Client: The target is a PqqD family protein from Bacillaceae: MRRQYIRNDECEATQLNDEWLILNTNNFTVTKVNEVGGFCWNLLSEIQTISDLAYAVEKHFDGAGSNEKVRQELSEFMNELLKCELIHLVS

The starting nanobody, numbered sequentially, is: QVQLVESGGGLVQPGGSLRLSCAASRSLSDFLGVGWYRQAPGKERESVASHLINGNTRYADSVKGRFTISRDNAKNTVYLQMNSLKPEDTAVYYCTTVDLRSHRQSWGQGTQVTVSS

Backbone model:
Amino acid sequence: MRRQYIRNDECEATQLNDEWLILNTNNFTVTKVNEVGGFCWNLLSEIQTISDLAYAVEKHFDGAGSNEKVRQELSEFMNELLKCELIHLVS
Amino acid sequence: QVQLVESGGGLVQPGGSLRLSCAASRSLSDFLGVGWYRQAPGKERESVASHLINGNTRYADSVKGRFTISRDNAKNTVYLQMNSLKPEDTAVYYCTTVDLRSHRQSWGQGTQVTVSS
Repeated sequence: MRRQYIRNDECEATQLNDEWLILNTNNFTVTKVNEVGGFCWNLLSEIQTISDLAYAVEKHFDGAGSNEKVRQELSEFMNELLKCELIHLVS
Repeated sequence: QVQLVESGGGLVQPGGSLRLSCAASRSLSDFLGVGWYRQAPGKERESVASHLINGNTRYADSVKGRFTISRDNAKNTVYLQMNSLKPEDTAVYYCTTVDLRSHRQSWGQGTQVTVSS
């Protein structure tokens, strides 16, 4: 029921100015993410659930919005990262 | 646009060494990442080594400890030093880059490496 996510080993992120760029070294594709996305990417070095990420985002960022909104946005973000092959499901 | 020209391939005995070169038509500082891929007959292209603008390098598990990626920025050239070569390293080796600004990927035409006793 609760999905667990972790980043793929083949992906490397770098921050250039206010942008985060994630390179998939298997296919040399680039995905751009915002500051919240980069924060989540760092956490995804270890297994995370949406609840884990939402809690961390709400603690770190002022004005993140309601827990429901944050969780919905994170769910959509995880789906995008899965589609881009930057993360995978553990369970 | 960038042109990438690989060289240094050839026929080598198991346990031997080769150094591949990839000359780029632009400064290496223009790339988010540079890398080496290989494709053996009948197999999918696979990543071998990469060097990111932040200095990080990555290697496929099958080549760790034997291959080293490096750069010479003055010559706009990326290298792959291949030591302790094995028959399973036989493939066409491709240089690739990702443009820092456009994120466009570019590929060289490849150089053949054959490891055979």

Consultant: All structures and binding outcomes here are computed, and none has been checked by experiment.

Client: What impact do G33A and N56S have on the nanobody's binding strength?

Consultant: Predicted strength is essentially unaffected, so the starting design remains the running best. In CDR1, A33 rests against the target's F28, which glycine only grazes. In CDR2, S56 loses the hydrogen bond that asparagine makes to the target's E12, while the binder's N54 settles against the target's T14. These changes may offset each other.

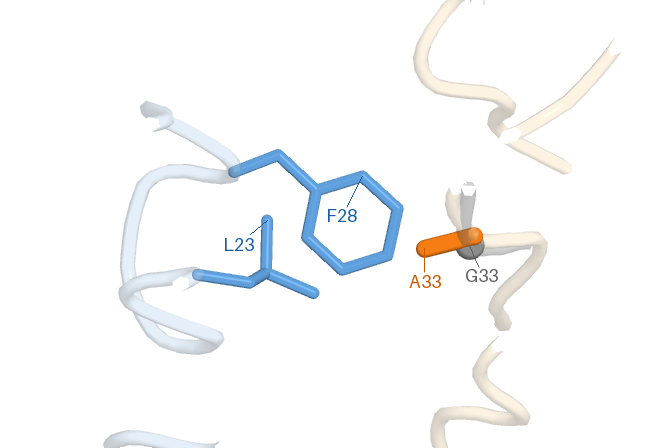
G33A beside the target's L23 and F28, with the old side chain gray, the new one orange and target residues blue. Dashes in these pictures mark polar contacts in a single prediction; the text counts only contacts that most of the models share.

Client: Gain, loss or no change from N54F with N56D?

Consultant: A predicted loss, with no reliable placement of the binder. N54 originally just brushes the target's A13 and T14. Aspartate at 56 would put a negative charge near the target's E12, so repulsion is plausible, though the bulky phenylalanine could also be responsible.

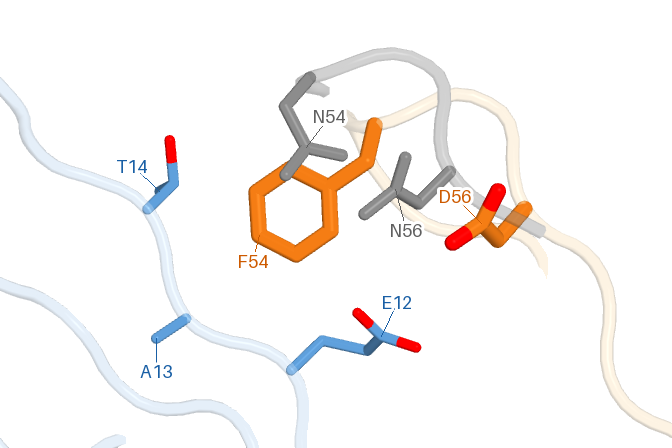
N54F and N56D with the target's E12, A13 and T14.

Client: How does the G35D, N56S variant bind compared with the running best?

Consultant: More weakly, by prediction, and its position on the target is uncertain. N56S appeared earlier without a net cost, so suspicion falls on G35D. This CDR1 glycine lies near the target's F28, where a charged carboxylate would be a poor neighbor for the ring.

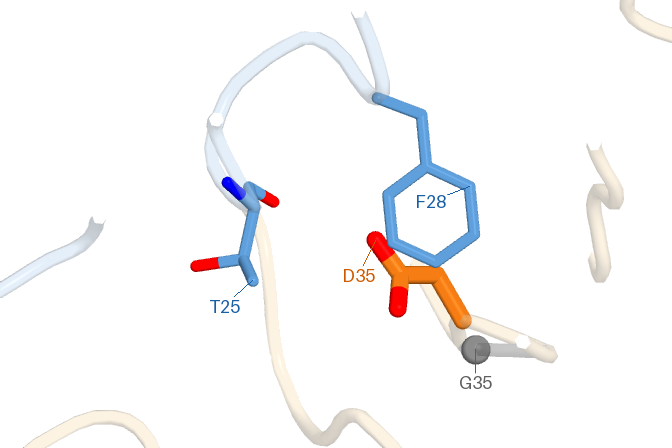
G35D, overlaid on the earlier design's pose, with the target's T25 and F28.

Client: Do L52F and Q105R damage binding?

Consultant: They don't; predicted binding improves, and this becomes the running best. In CDR2, L52 touches the target's E12 and L23, whereas the broader phenylalanine also covers A13 and T14 on the strand. In CDR3, R105 keeps glutamine's hydrogen bond to the target's N27 backbone and its packing against F28. The ring's wider coverage is an attractive explanation, but either replacement may contribute.

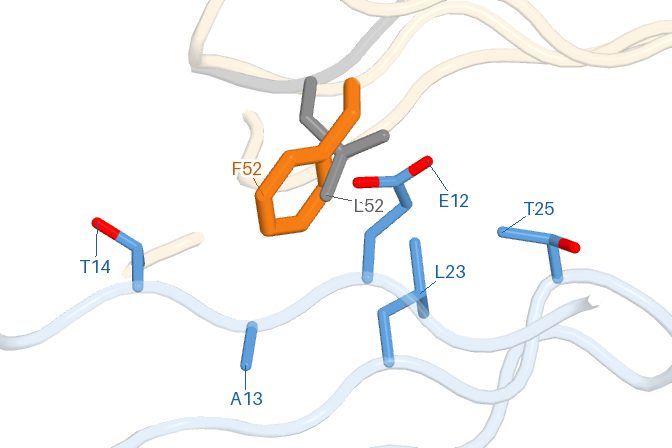
L52F with the target's E12, A13, T14, L23 and T25.

Client: What is the effect of F52Y and R58V?

Consultant: Predicted strength falls sharply, and no trustworthy complex emerges. In the running best, CDR2's R58 forms a salt bridge with the target's E12, hydrogen-bonds to the D9 and C11 backbone, and lies against E10 and T25. Valine has neither the charge nor the reach for that. Tyrosine's added hydroxyl may also fit badly at 52.

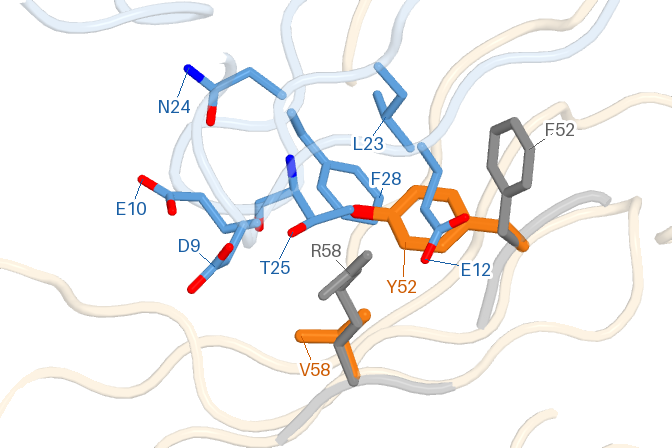
F52Y and R58V, overlaid on the earlier design's pose, with the target's D9, E10, E12, L23, N24, T25 and F28.

Client: Is V34W with F52L a gain, a loss or neither?

Consultant: A loss in the predictions. Leucine at 52 gives up the target's A13 and T14, and the binder's N56 stops packing against the target's E12. CDR1's W34, like valine, scarcely reaches the target's F28. The binder's H103 picks up the target's K32, apparently too little to compensate.

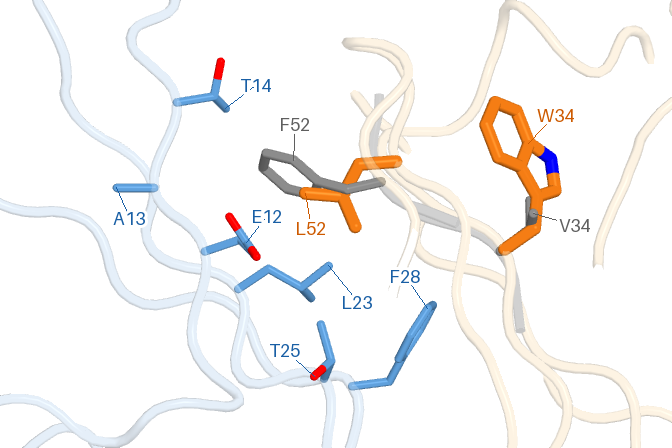
F52L and V34W with the target's E12, A13, T14, L23, T25 and F28.

Client: How does F52W with T97L compare with the running best?

Consultant: It is expected to bind about as well, and the running best stands. Tryptophan leaves the target's E12, A13 and T14 to lie against L23, T25 and F28, so a larger ring seems to find alternative packing. CDR3's position 97 goes from grazing the target's F28 to no lasting contact. The binder's R105 gains the target's T29, while framework Y37 loses some backbone hydrogen bonds.

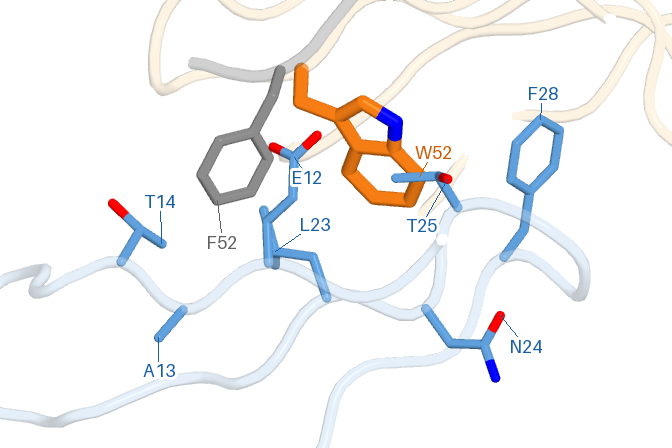
F52W with the target's E12, A13, T14, L23, N24, T25 and F28.

Client: Do G33I and R105L harm binding?

Consultant: They do; predicted binding suffers badly, with no dependable pose. Leucine's side chain cannot supply arginine's hydrogen bond to the target's N27 backbone. Branched isoleucine may also crowd the space beside the target's L23 and F28, though the two effects cannot be separated.

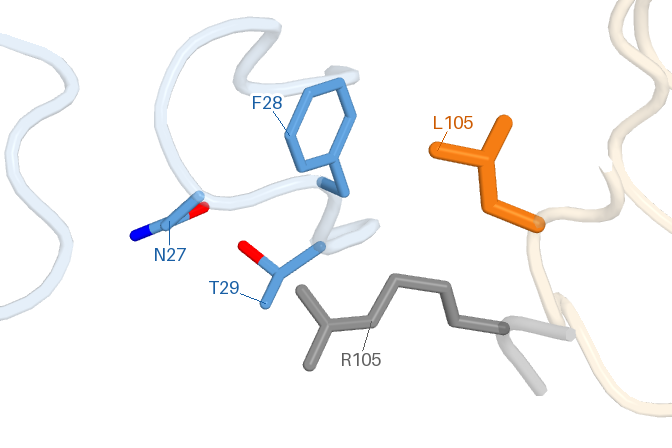
R105L with the target's N27, F28 and T29.

Client: What do G33Q and V34N do to binding strength?

Consultant: It drops steeply in the predictions, and the binder finds no convincing position. Both original residues only skim the target, near F28. Glutamine may be too large at 33, and a polar residue at 34 may unsettle the nanobody's own core.

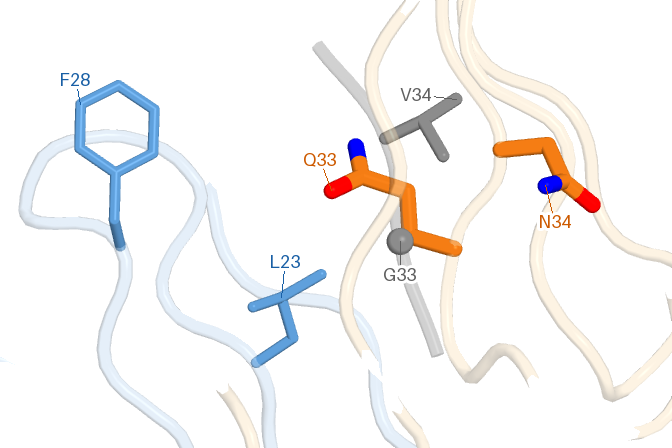
G33Q and V34N with the target's L23 and F28.

Client: Gain, loss or no change from S50V with T96I?

Consultant: A large predicted gain, making this the running best. CDR2's S50 and CDR3's T96 both already touch the target's F28. Valine and isoleucine keep that contact while trading hydroxyls for hydrocarbon, which probably suits the aromatic ring better. V50 also reaches the target's T25, and the binder's I53 meets the target's T14. The gain comes despite framework Y37 losing its hydrogen bonds to the target's T25 and N26 backbone.

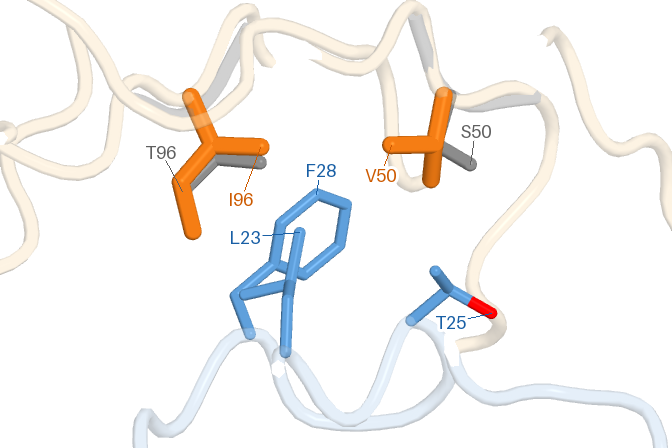
S50V and T96I with the target's L23, T25 and F28.

Client: How does the I96T, H103Y variant bind relative to the running best?

Consultant: Far more weakly, as modelled. In CDR3, tyrosine at 103 extends histidine's contact with the target's V30 to L21 and K32, and the binder's Y37 recovers its hydrogen bonds. But threonine puts a hydroxyl back beside the target's F28, and the binder's S47, I53 and V98 each lose some packing. Losing isoleucine may outweigh the additions, although tyrosine could carry its own cost.

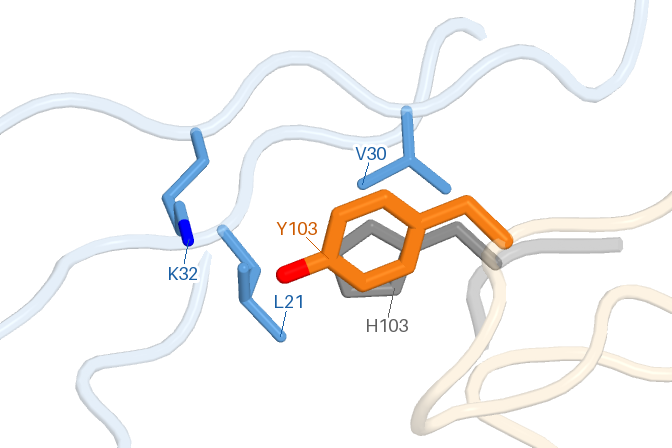
H103Y with the target's L21, V30 and K32.

Client: Is binding damaged by G33A with N54T?

Consultant: No, it is predicted to improve, and this is the new running best. A33 only brushes the target's L23, as glycine does, and T54 stays at the fringe near E12, A13 and T14. The binder's H103 gains the target's K32, while V98 loses the target's L23. These small shifts don't explain the improvement.

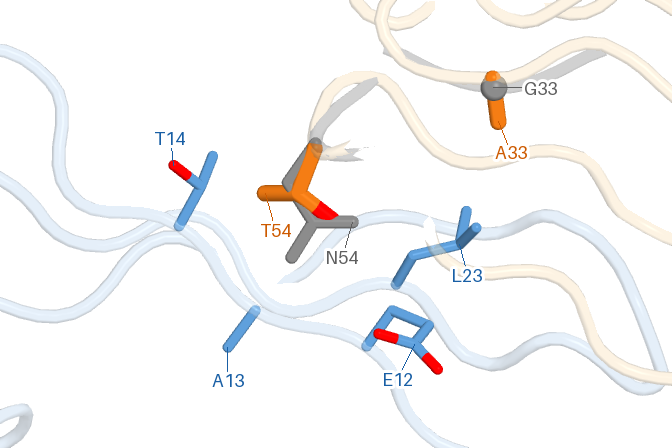
N54T and G33A with the target's E12, A13, T14 and L23.

Client: What impact do F52I and R58N have?

Consultant: Predicted strength decreases greatly. Isoleucine, like leucine, keeps the target's E12 and L23 but misses A13 and T14. By now R58 lies against the target's E10 and T25 without its earlier salt bridge. Asparagine hydrogen-bonds to that T25 but loses E10, and removes a positive charge from an acidic neighborhood. Both replacements may cost something.

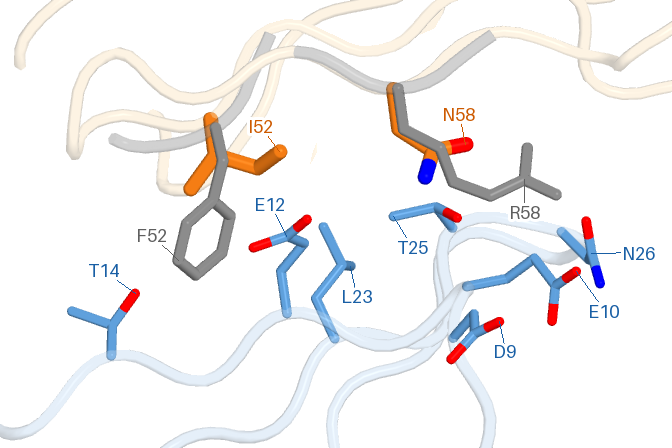
R58N and F52I with the target's D9, E10, E12, T14, L23, T25 and N26.

Client: And V50Q with N56S: gain, loss or no change?

Consultant: A computed loss. Q50 touches the target's T25 and F28 just as valine does, but brings a polar amide to the ring. S56 hydrogen-bonds to the target's E12 here, without asparagine's packing. Since N56S featured in a neutral design, position 50 is the likelier cause.

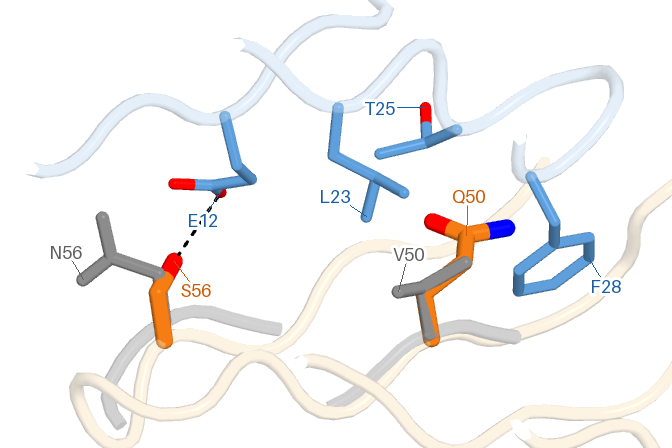
V50Q and N56S with the target's E12, L23, T25 and F28.

Client: How does F52L with R105Q bind next to the running best?

Consultant: Much more weakly, according to the predictions. Both positions revert to their starting residues. Leucine again uncovers the target's A13 and T14. Glutamine keeps the hydrogen bond to the target's N27 backbone and adds one to F28's, yet that does not rescue the pair.

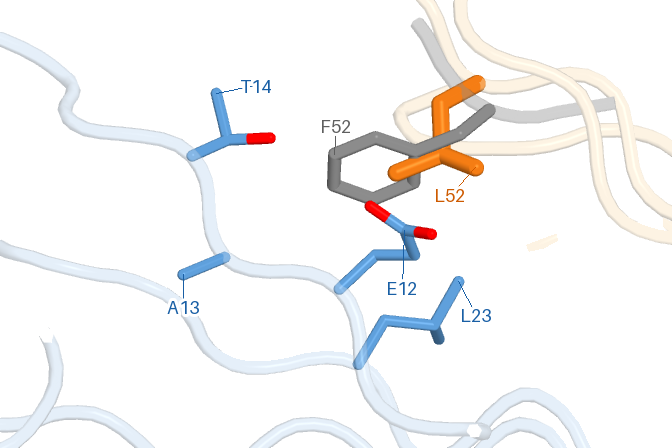
F52L with the target's E12, A13, T14 and L23.

Client: Do I96T and R105Q hurt binding?

Consultant: They do; modelled binding suffers heavily, even with F52 in place. Both new residues still touch the target's F28, and Q105 and the binder's Y37 add hydrogen bonds to the target's backbone. As with the earlier I96T design, nonpolar cover for that ring seems to matter more than extra hydrogen bonds, though losing arginine may contribute.

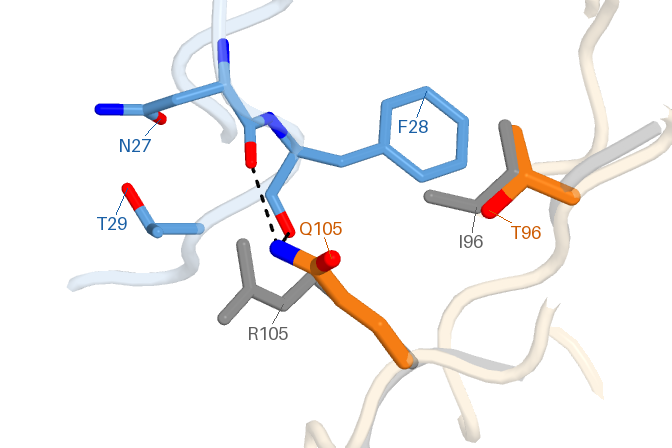
R105Q and I96T with the target's N27, F28 and T29.

Client: What is the impact of F52N and R105G?

Consultant: Predicted strength decreases sharply. N52 hydrogen-bonds to the target's E12 but abandons all the ring's packing, and the binder's N56 loses its hold on that glutamate. Glycine at 105 makes no lasting contact, giving up the target's N27 and F28. Two separate parts of the interface thin out together.

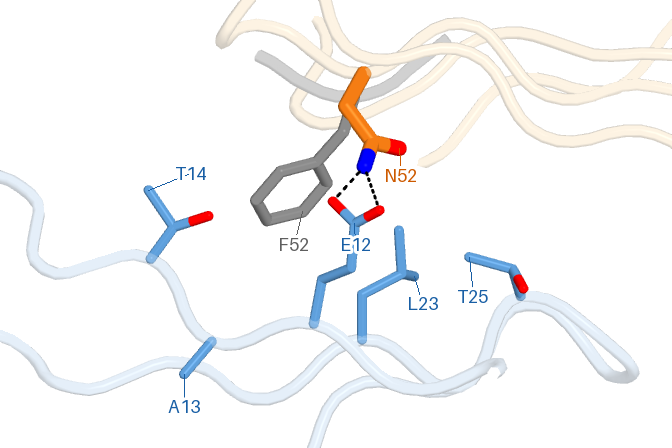
F52N with the target's E12, A13, T14, L23 and T25.

Client: Gain, loss or no change from A33L with G35F?

Consultant: A large predicted loss, with no credible docked arrangement. The binder's A33 and G35 only graze the target's L23 and F28, respectively. Such light contact need not mean spare room, and these bulky side chains probably crowd the interface or the nanobody itself.

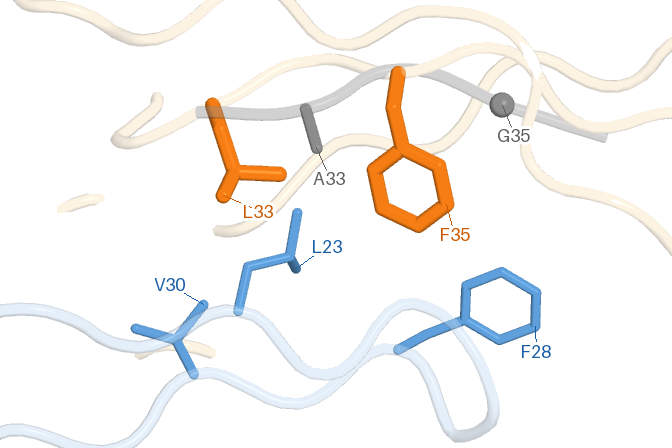
G35F and A33L with the target's L23, F28 and V30.

Client: Which design is best overall?

Consultant: The one carrying G33A, S50V, L52F, N54T, T96I and Q105R. It has a confidently modelled interface and is predicted to bind far better than the start: QVQLVESGGGLVQPGGSLRLSCAASRSLSDFLAVGWYRQAPGKERESVAVHFITGNTRYADSVKGRFTISRDNAKNTVYLQMNSLKPEDTAVYYCITVDLRSHRRSWGQGTQVTVSS

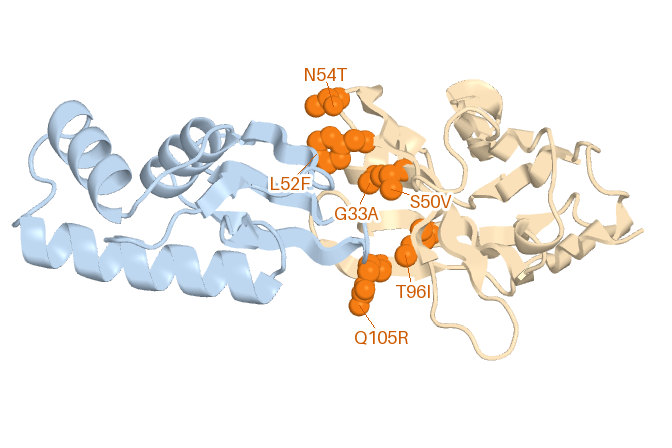
The final complex, with the target pale blue, the binder pale orange and side chains that differ from the start as orange spheres.

Client: What does this target want from a binder?

Consultant: The predictions favor nonpolar side chains around the target's F28, supplied by the binder's V50, I96 and V98. They favor an aromatic ring at 52, with phenylalanine spanning the target's E12, A13, T14 and L23 and tryptophan a possible alternative. Polar residues complete the site: the binder's R105 bonds to the target's N27 backbone, N56 bonds to E12, and R58 lies by E10 and T25. The binder's L32, L100 and H103 add packing toward the target's L16, L21, V30 and K32.

They disfavor anything larger than alanine at 33 or glycine at 35, polar residues at 50 and 96, smaller side chains at 52, a negative charge at 56, and giving up either arginine. Because the replacements came in pairs, these preferences are inferred from patterns across designs.